Target: a TrkA family potassium uptake protein from Spirochaetota.

Target sequence: METNKNFAVIGLGEFGSRICEVLVDGGASVVAFDHDIQAVERIKKIVPAAMLVETTNEEALLKAPLDDVEVAIVAIGNNIEASVLTTTLLKQRDIPYVLARAVSPLHATVLRRVGANEVLNIEISAATRIARRLISPDVMDSITVTKDFSIREIIVPKFFIGKTVGTLALKEKFNITLIALVRMDLDIDSVGNPVKQEAMHYPEDDFELREGDKLFLIGSNIKLEEFRNM

Starting nanobody, numbered sequentially along the chain: QVQLVESGGGLVQAGGSLRLSCAASGLTFSNYALGWFRQAPGKEREFVAAISRRGRTHYADSVKGRFTISRDNSKNTQYLQMNSLKPEDTAVYYCAAGRFPGFEDESFVDYWGQGTQVTVSS

All structures and binding outcomes here are computed predictions, not measurements.

## Mutant 1: S107P

The edit S107P replaces a CDR3 serine that only grazes target K44 and P48. This variant is predicted to bind less tightly than the starting design, which remains the running best. The proline makes no lasting contact with the target, so the cost may come from restricting the loop's backbone.

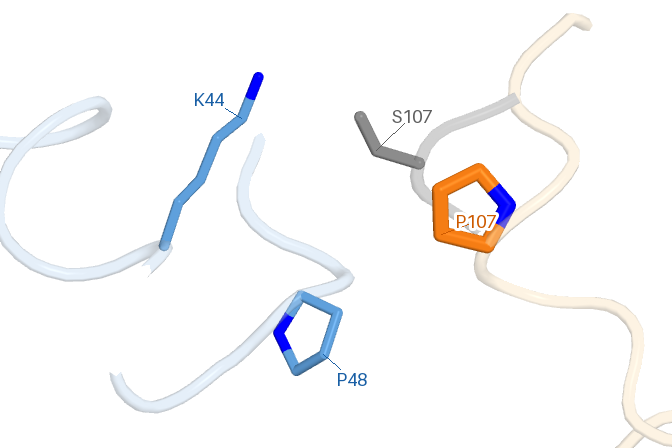
S107P near target K44 and P48, with the old side chain gray, the new one orange and target residues blue. These views use one predicted model apiece and draw its polar contacts as dashes; a bond that most other predictions lack is treated as absent in the text.

## Mutant 2: L27T, R56Y, F100M

Binder L27 in CDR1 brushes target E2, and R56 in CDR2 forms a salt bridge with target D67. F100 in CDR3 rests against target N6, S29, V30, V31 and V69. Together the edits greatly weaken predicted binding and are dropped. No reliable complex emerges. Losing either the charge pair or the ring on that valine-rich surface could be responsible.

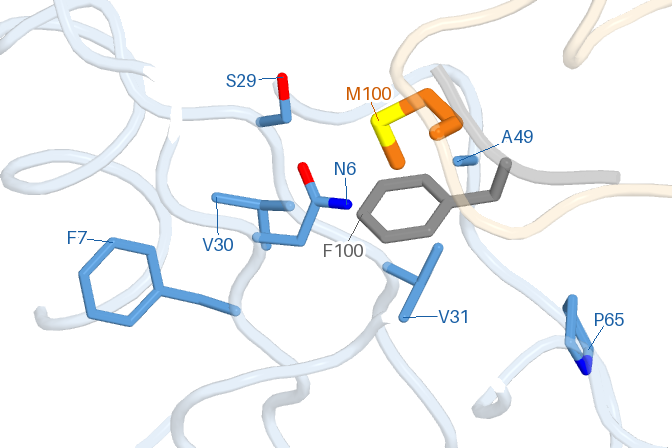
F100M beside target N6, S29, V30 and V31.

## Mutant 3: R56N, R99K, S107G

Binder R56 pairs with target D67, while in CDR3, R99 lies against target S29 and S107 skims target K44 and P48. By prediction, this variant binds more tightly, and it becomes the running best with all three edits.

N56 stays against target D67, exchanging the salt bridge for a hydrogen bond. K99 still touches target S29 and adds a backbone hydrogen bond to target N6. G107 hardly meets target P48 and A49, and binder R54 loses its bond to the target D67 backbone. The new bonds or a more flexible CDR3 may explain the gain, but no single edit can be credited.

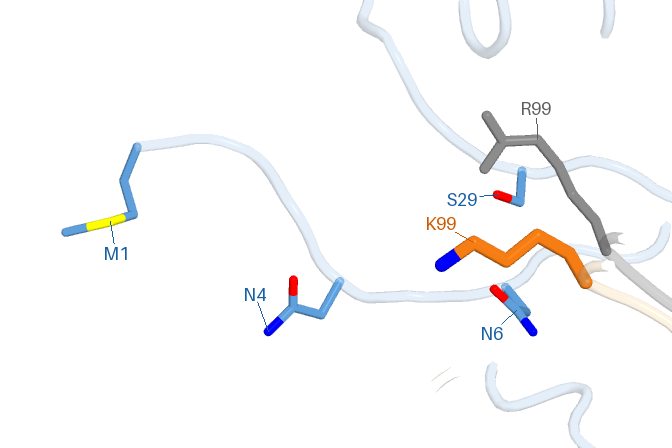
R99K beside target N4, N6 and S29.

## Mutant 4: F100E, G102M, F108L

In CDR3, F100 covers the target strands around V30 and V31, G102 grazes target P65, and F108 sits on target V31, A49 and P65. With these edits, binding is expected to weaken sharply, so none is kept. The binder has no dependable placement. Removing both rings and putting a carboxylate on a largely nonpolar patch is a likely cause.

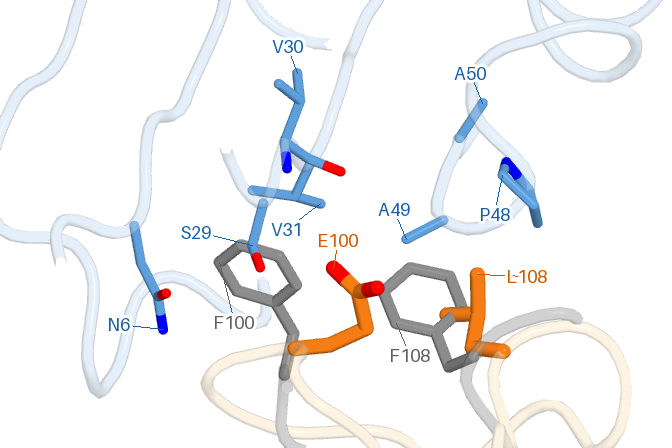
F100E and F108L, overlaid on the earlier pose, near target S29, V30, V31 and A49.

## Mutant 5: N56D, F100L, G102S

Binder N56 hydrogen-bonds to target D67, F100 occupies the target's valine patch, and G102 lies just within reach of target P65. The variant is predicted to bind far less tightly than the running best and is set aside. Its position on the target is unresolved. Aspartate may be repelled by target D67, and leucine may cover the patch less well than a flat ring.

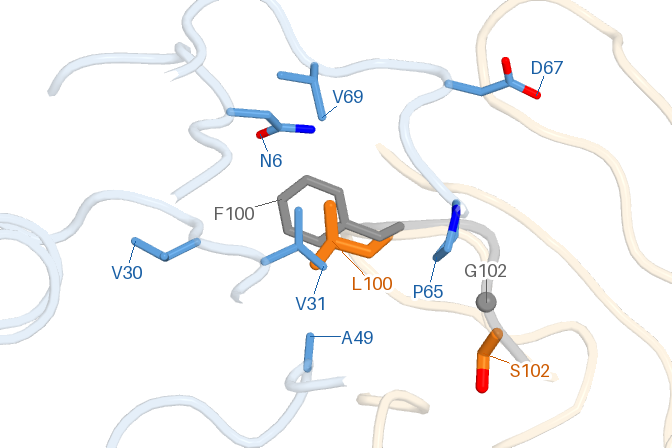
F100L and G102S, overlaid on the earlier pose, near target V31, P65 and V69.

## Mutant 6: R53G, G102L, G107D

R53 in CDR2 lies against target D68, hydrogen-bonds with it, and forms salt bridges to target D68 and E70. Binder G102 lightly touches target P65, as G107 does target P48 and A49. The edits severely weaken modelled binding and are not retained. The new contacts cannot be read reliably. Removing a positive charge from an acidic site is plausibly costly, and the two CDR3 glycines may allow bends that larger residues resist.

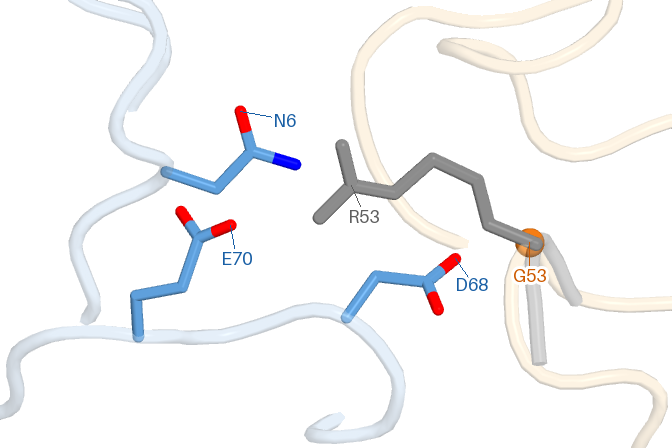
R53G, overlaid on the earlier pose, near target N6, D68 and E70.

## Mutant 7: R53K, F100L, G107Y

Binder R53 engages target D68 and E70, F100 contacts the target valines, and G107 brushes target P48 and A49. Taken as a whole, this variant is expected to bind much less tightly, leaving the running best unchanged. No convincing bound arrangement is found. Lysine keeps the charge but lacks arginine's broad hydrogen-bonding group, although the lost ring at 100 or the added bulk at 107 could equally matter.

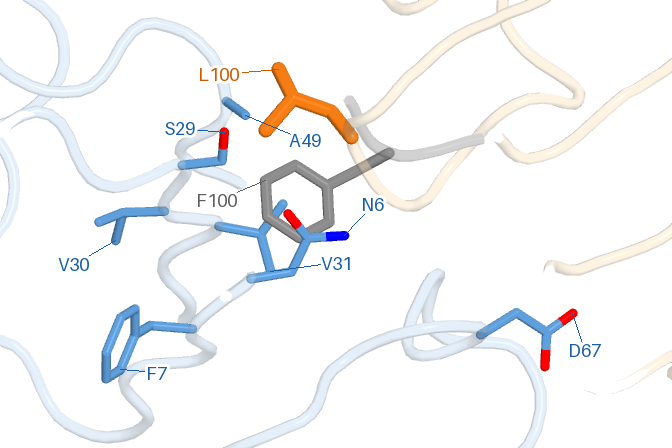
F100L beside target N6, S29, V30 and V31.

## Mutant 8: P101S

P101 in CDR3 leans on target P65. When P101S is applied, predicted binding stays about the same, and the running best keeps its proline. The serine hydrogen-bonds to target D68 through both backbone and side chain, and binder R54 regains its bond to the target D67 backbone. These polar gains seem to offset the lost packing.

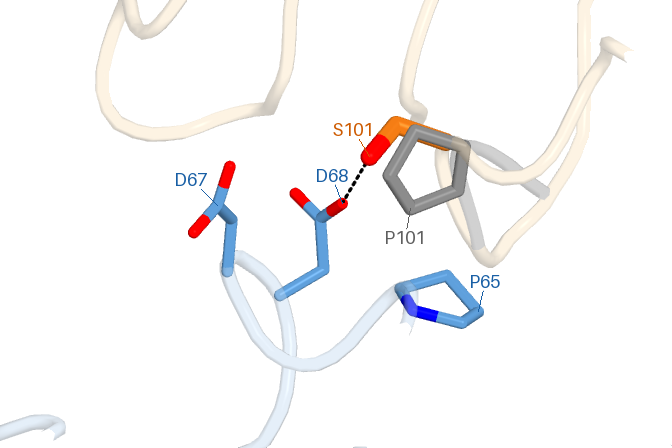
P101S beside target P65, D67 and D68.

## Mutant 9: S52H, R53F, F100L

In CDR2, S52 nestles against target D67 and R53 pairs with target D68 and E70. Binder F100 sits on the valine patch. This mutant is computed to bind far more weakly than the running best and is discarded. It settles into no clear binding mode. Two rings may crowd the target's acidic loop while removing a complementary charge, and F100L may add to the loss.

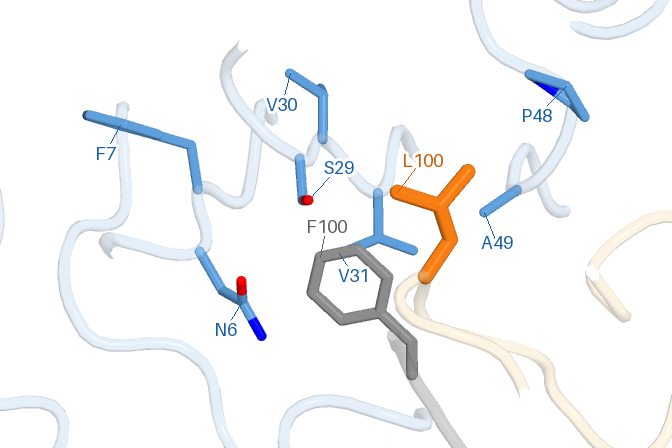
F100L, overlaid on the earlier pose, near target N6, S29, V30 and V31.

## Mutant 10: F100T, P101T, D105T

Threonine replaces three CDR3 residues: F100 on the valine patch, P101 on target P65, and D105, which forms a salt bridge with target K44. The combination greatly reduces predicted binding and is not carried forward. The complex is too uncertain to assign contacts. Threonine is probably too small to stand in for phenylalanine, though the three effects cannot be separated.

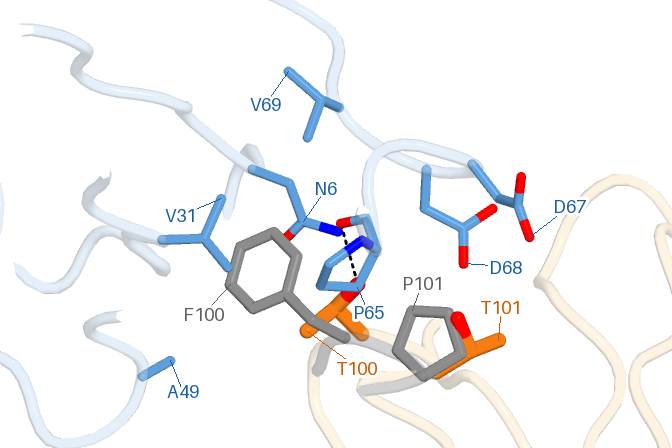
F100T and P101T beside target V31, P65, D67 and V69.

## Mutant 11: R54L, N56R, P101F

In CDR2, the R54 backbone hydrogen-bonds to target D68 and N56 bonds to target D67. Binder P101 touches target P65. Taken together, the edits are expected to loosen binding greatly, so the running best stands. No trustworthy pose results. Leucine and phenylalanine may suit this charged loop poorly. Arginine at 56 is a less obvious cause, since the starting design accommodates it.

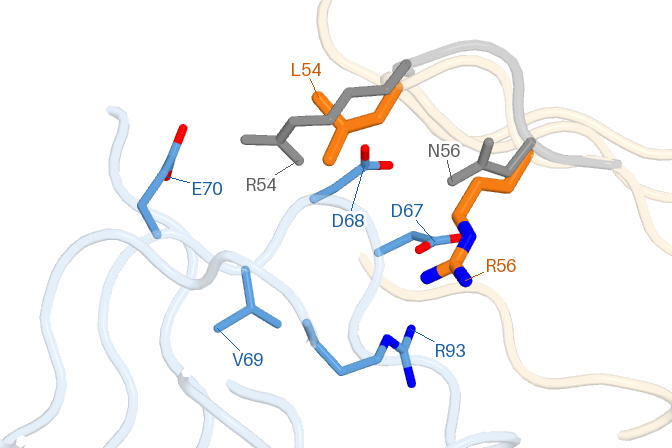
N56R and R54L, overlaid on the earlier pose, near target D67, D68 and E70.

## Mutant 12: P101E

This edit puts glutamate in place of the binder proline resting on target P65. With P101E applied, binding is predicted to strengthen, and the mutant becomes the running best.

E101 lies against target P65 and D67 and hydrogen-bonds to the backbone of target L66 and D67. Binder S52 gains a hydrogen bond to target D67, and R54 gains one to that residue's backbone. A carboxylate is a good acceptor for backbone NH groups, and this network apparently outweighs repulsion from the nearby target D67 and D68 side chains.

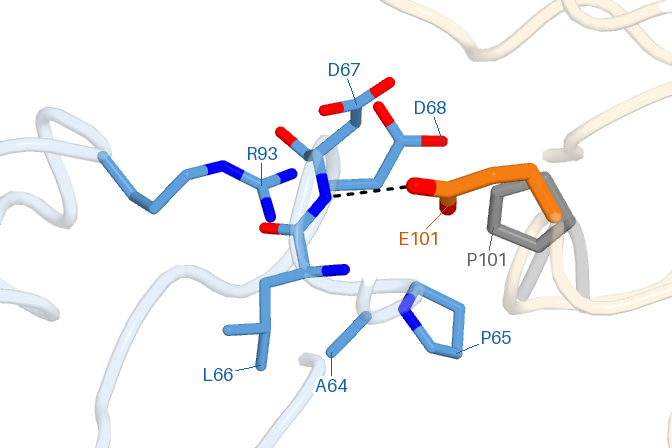
P101E beside target P65, L66, D67 and D68.

## Mutant 13: A33V

A33 in CDR1 makes only glancing contact with target D68. The A33V variant is predicted to bind much less tightly than the running best and is dropped. The valine has no persistent target contact, yet binder S52 loses both its packing and its hydrogen bond with target D67, and R53 loses its backbone bond to target D68. The branched side chain probably pushes CDR2 out of position.

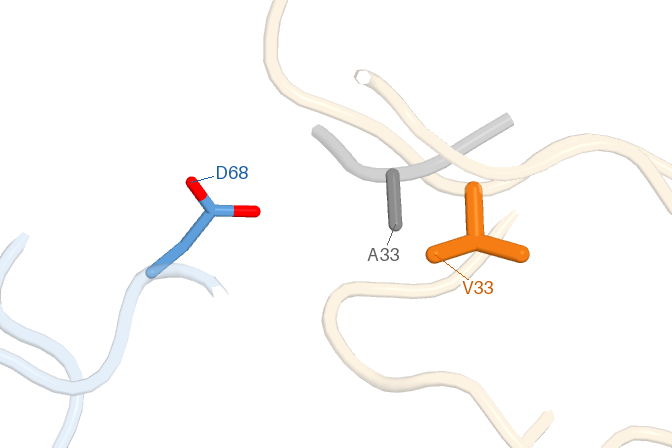
A33V near target D68.

## Mutant 14: Y32R, S52T, R53P

Y32 in CDR1 has no stable target contact. Binder S52 bonds to target D67, while R53 bonds to target D68 through its backbone and pairs with target E70. These edits sharply weaken computed binding and are left behind. The binder cannot be placed with confidence. Proline has neither a backbone NH nor a charge, making it a reasonable suspect, but the other edits may contribute.

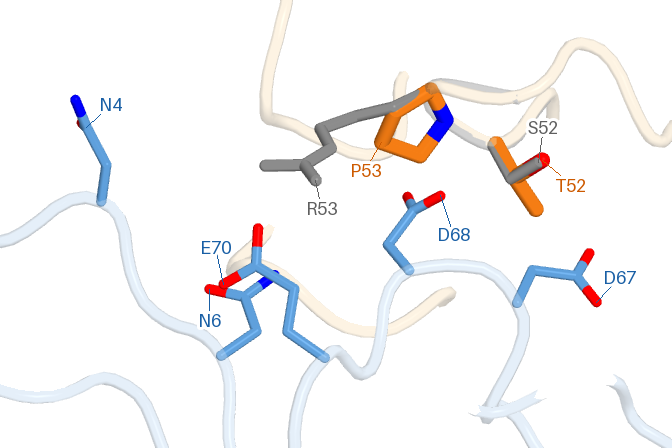
R53P and S52T, overlaid on the earlier pose, near target D67, D68 and E70.

## Mutant 15: N31Y, R54K, D105Y

In the running best, CDR1 residue N31 makes no consistent target contact. Binder R54 hydrogen-bonds with target D67 and D68, and D105 pairs with target K44. As a set, the edits are predicted to tighten binding, and all three enter the running best.

Y31 rests on target T3, K54 preserves the arginine's contacts, and Y105 trades the salt bridge for packing against target M51. Binder F108 also reaches M51, and K99 gains a bond to the target E2 backbone. Broader aromatic packing may account for the improvement, though no edit is tested alone.

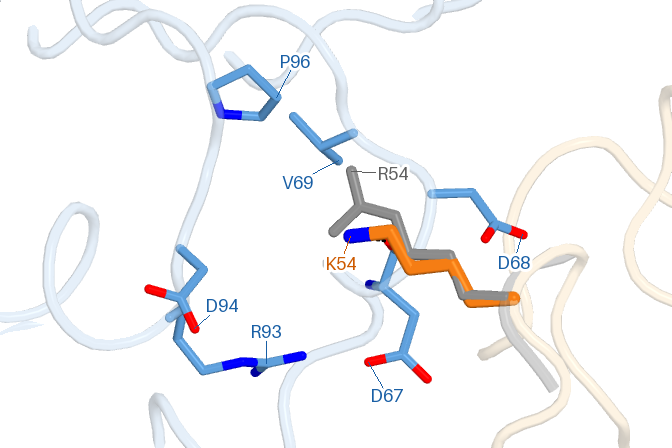
R54K beside target D67, D68 and V69.

## Mutant 16: F100L

Binder F100 spans target N6, S29, V30, V31 and V69. When F100L is applied alone, predicted binding falls steeply, so phenylalanine stays. No well-defined complex remains. Hydrophobicity alone appears insufficient here, and the patch probably needs the ring's broad, flat face. This edit could also explain much of the loss in the earlier mutants that carry it.

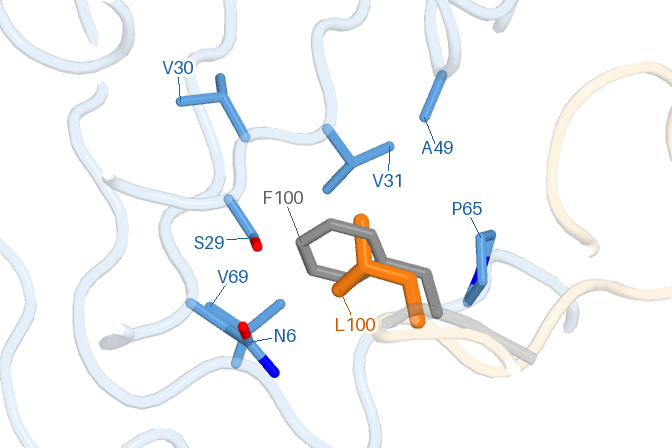
F100L beside target N6, S29, V30, V31 and V69.

## Mutant 17: S52Y, N56Y, E101N

Binder S52 and N56 both hydrogen-bond to target D67, and E101 bonds to the backbone of target L66 and D67. This variant is modelled as binding far less tightly than the running best and is not adopted. Its bound geometry is uncertain. Two tyrosines may not fit around target D67, and the shorter asparagine may miss the backbone that glutamate reaches.

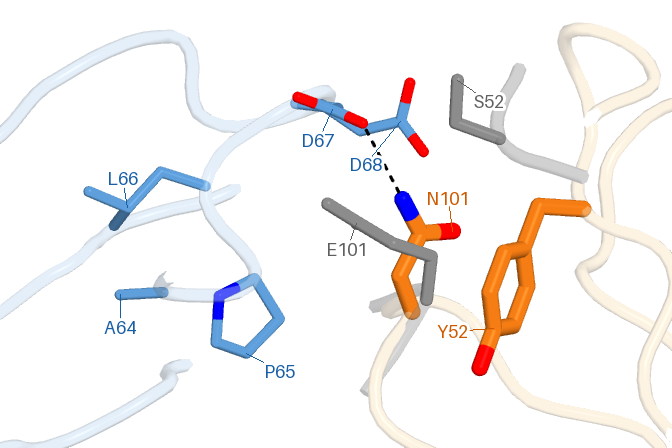
E101N and S52Y beside target P65, L66, D67 and D68.

## Final design

Mutant 15 is the overall best and is predicted to bind far better than the starting design. It carries N31Y, R54K, R56N, R99K, P101E, D105Y and S107G.

Final sequence: QVQLVESGGGLVQAGGSLRLSCAASGLTFSYYALGWFRQAPGKEREFVAAISRKGNTHYADSVKGRFTISRDNSKNTQYLQMNSLKPEDTAVYYCAAGKFEGFEYEGFVDYWGQGTQVTVSS

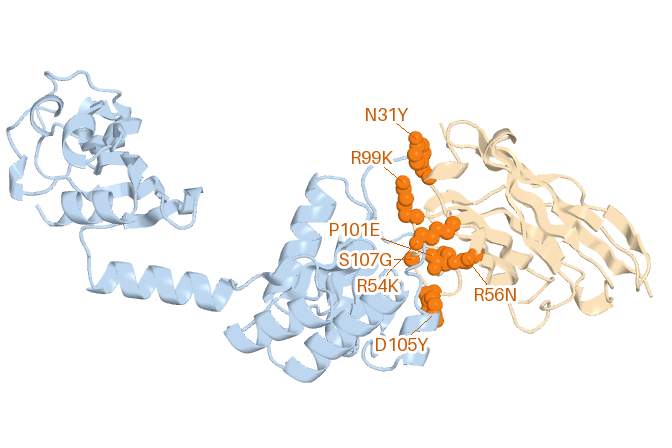
The final complex, with the target pale blue, the binder pale orange and side chains that differ from the start as orange spheres.

## What this target wants

The predictions favor aromatic side chains over the target's strands. Binder F100, on the patch around target V30, V31 and V69, has the clearest support: every mutant that replaces it fares far worse, including leucine alone. Binder F108 and Y105 extend the packing toward target M51, and Y31 reaches target T3, although their individual contributions are untested.

At the target's acidic loop, the predictions favor compact polar residues at binder 52 and 56 around target D67, and arginine at 53 for target D68 and E70. Lysine and arginine make the same contacts at binder 54. Glutamate at binder 101 grips the loop's backbone despite the like charges nearby, while binder K99 links to target E2, N6 and S29.

The predictions argue against replacing F100, enlarging A33 to valine, or putting proline at binder 107. Bulky rings in CDR2 and replacement of R53 also look unfavorable, though that evidence comes only from combined edits.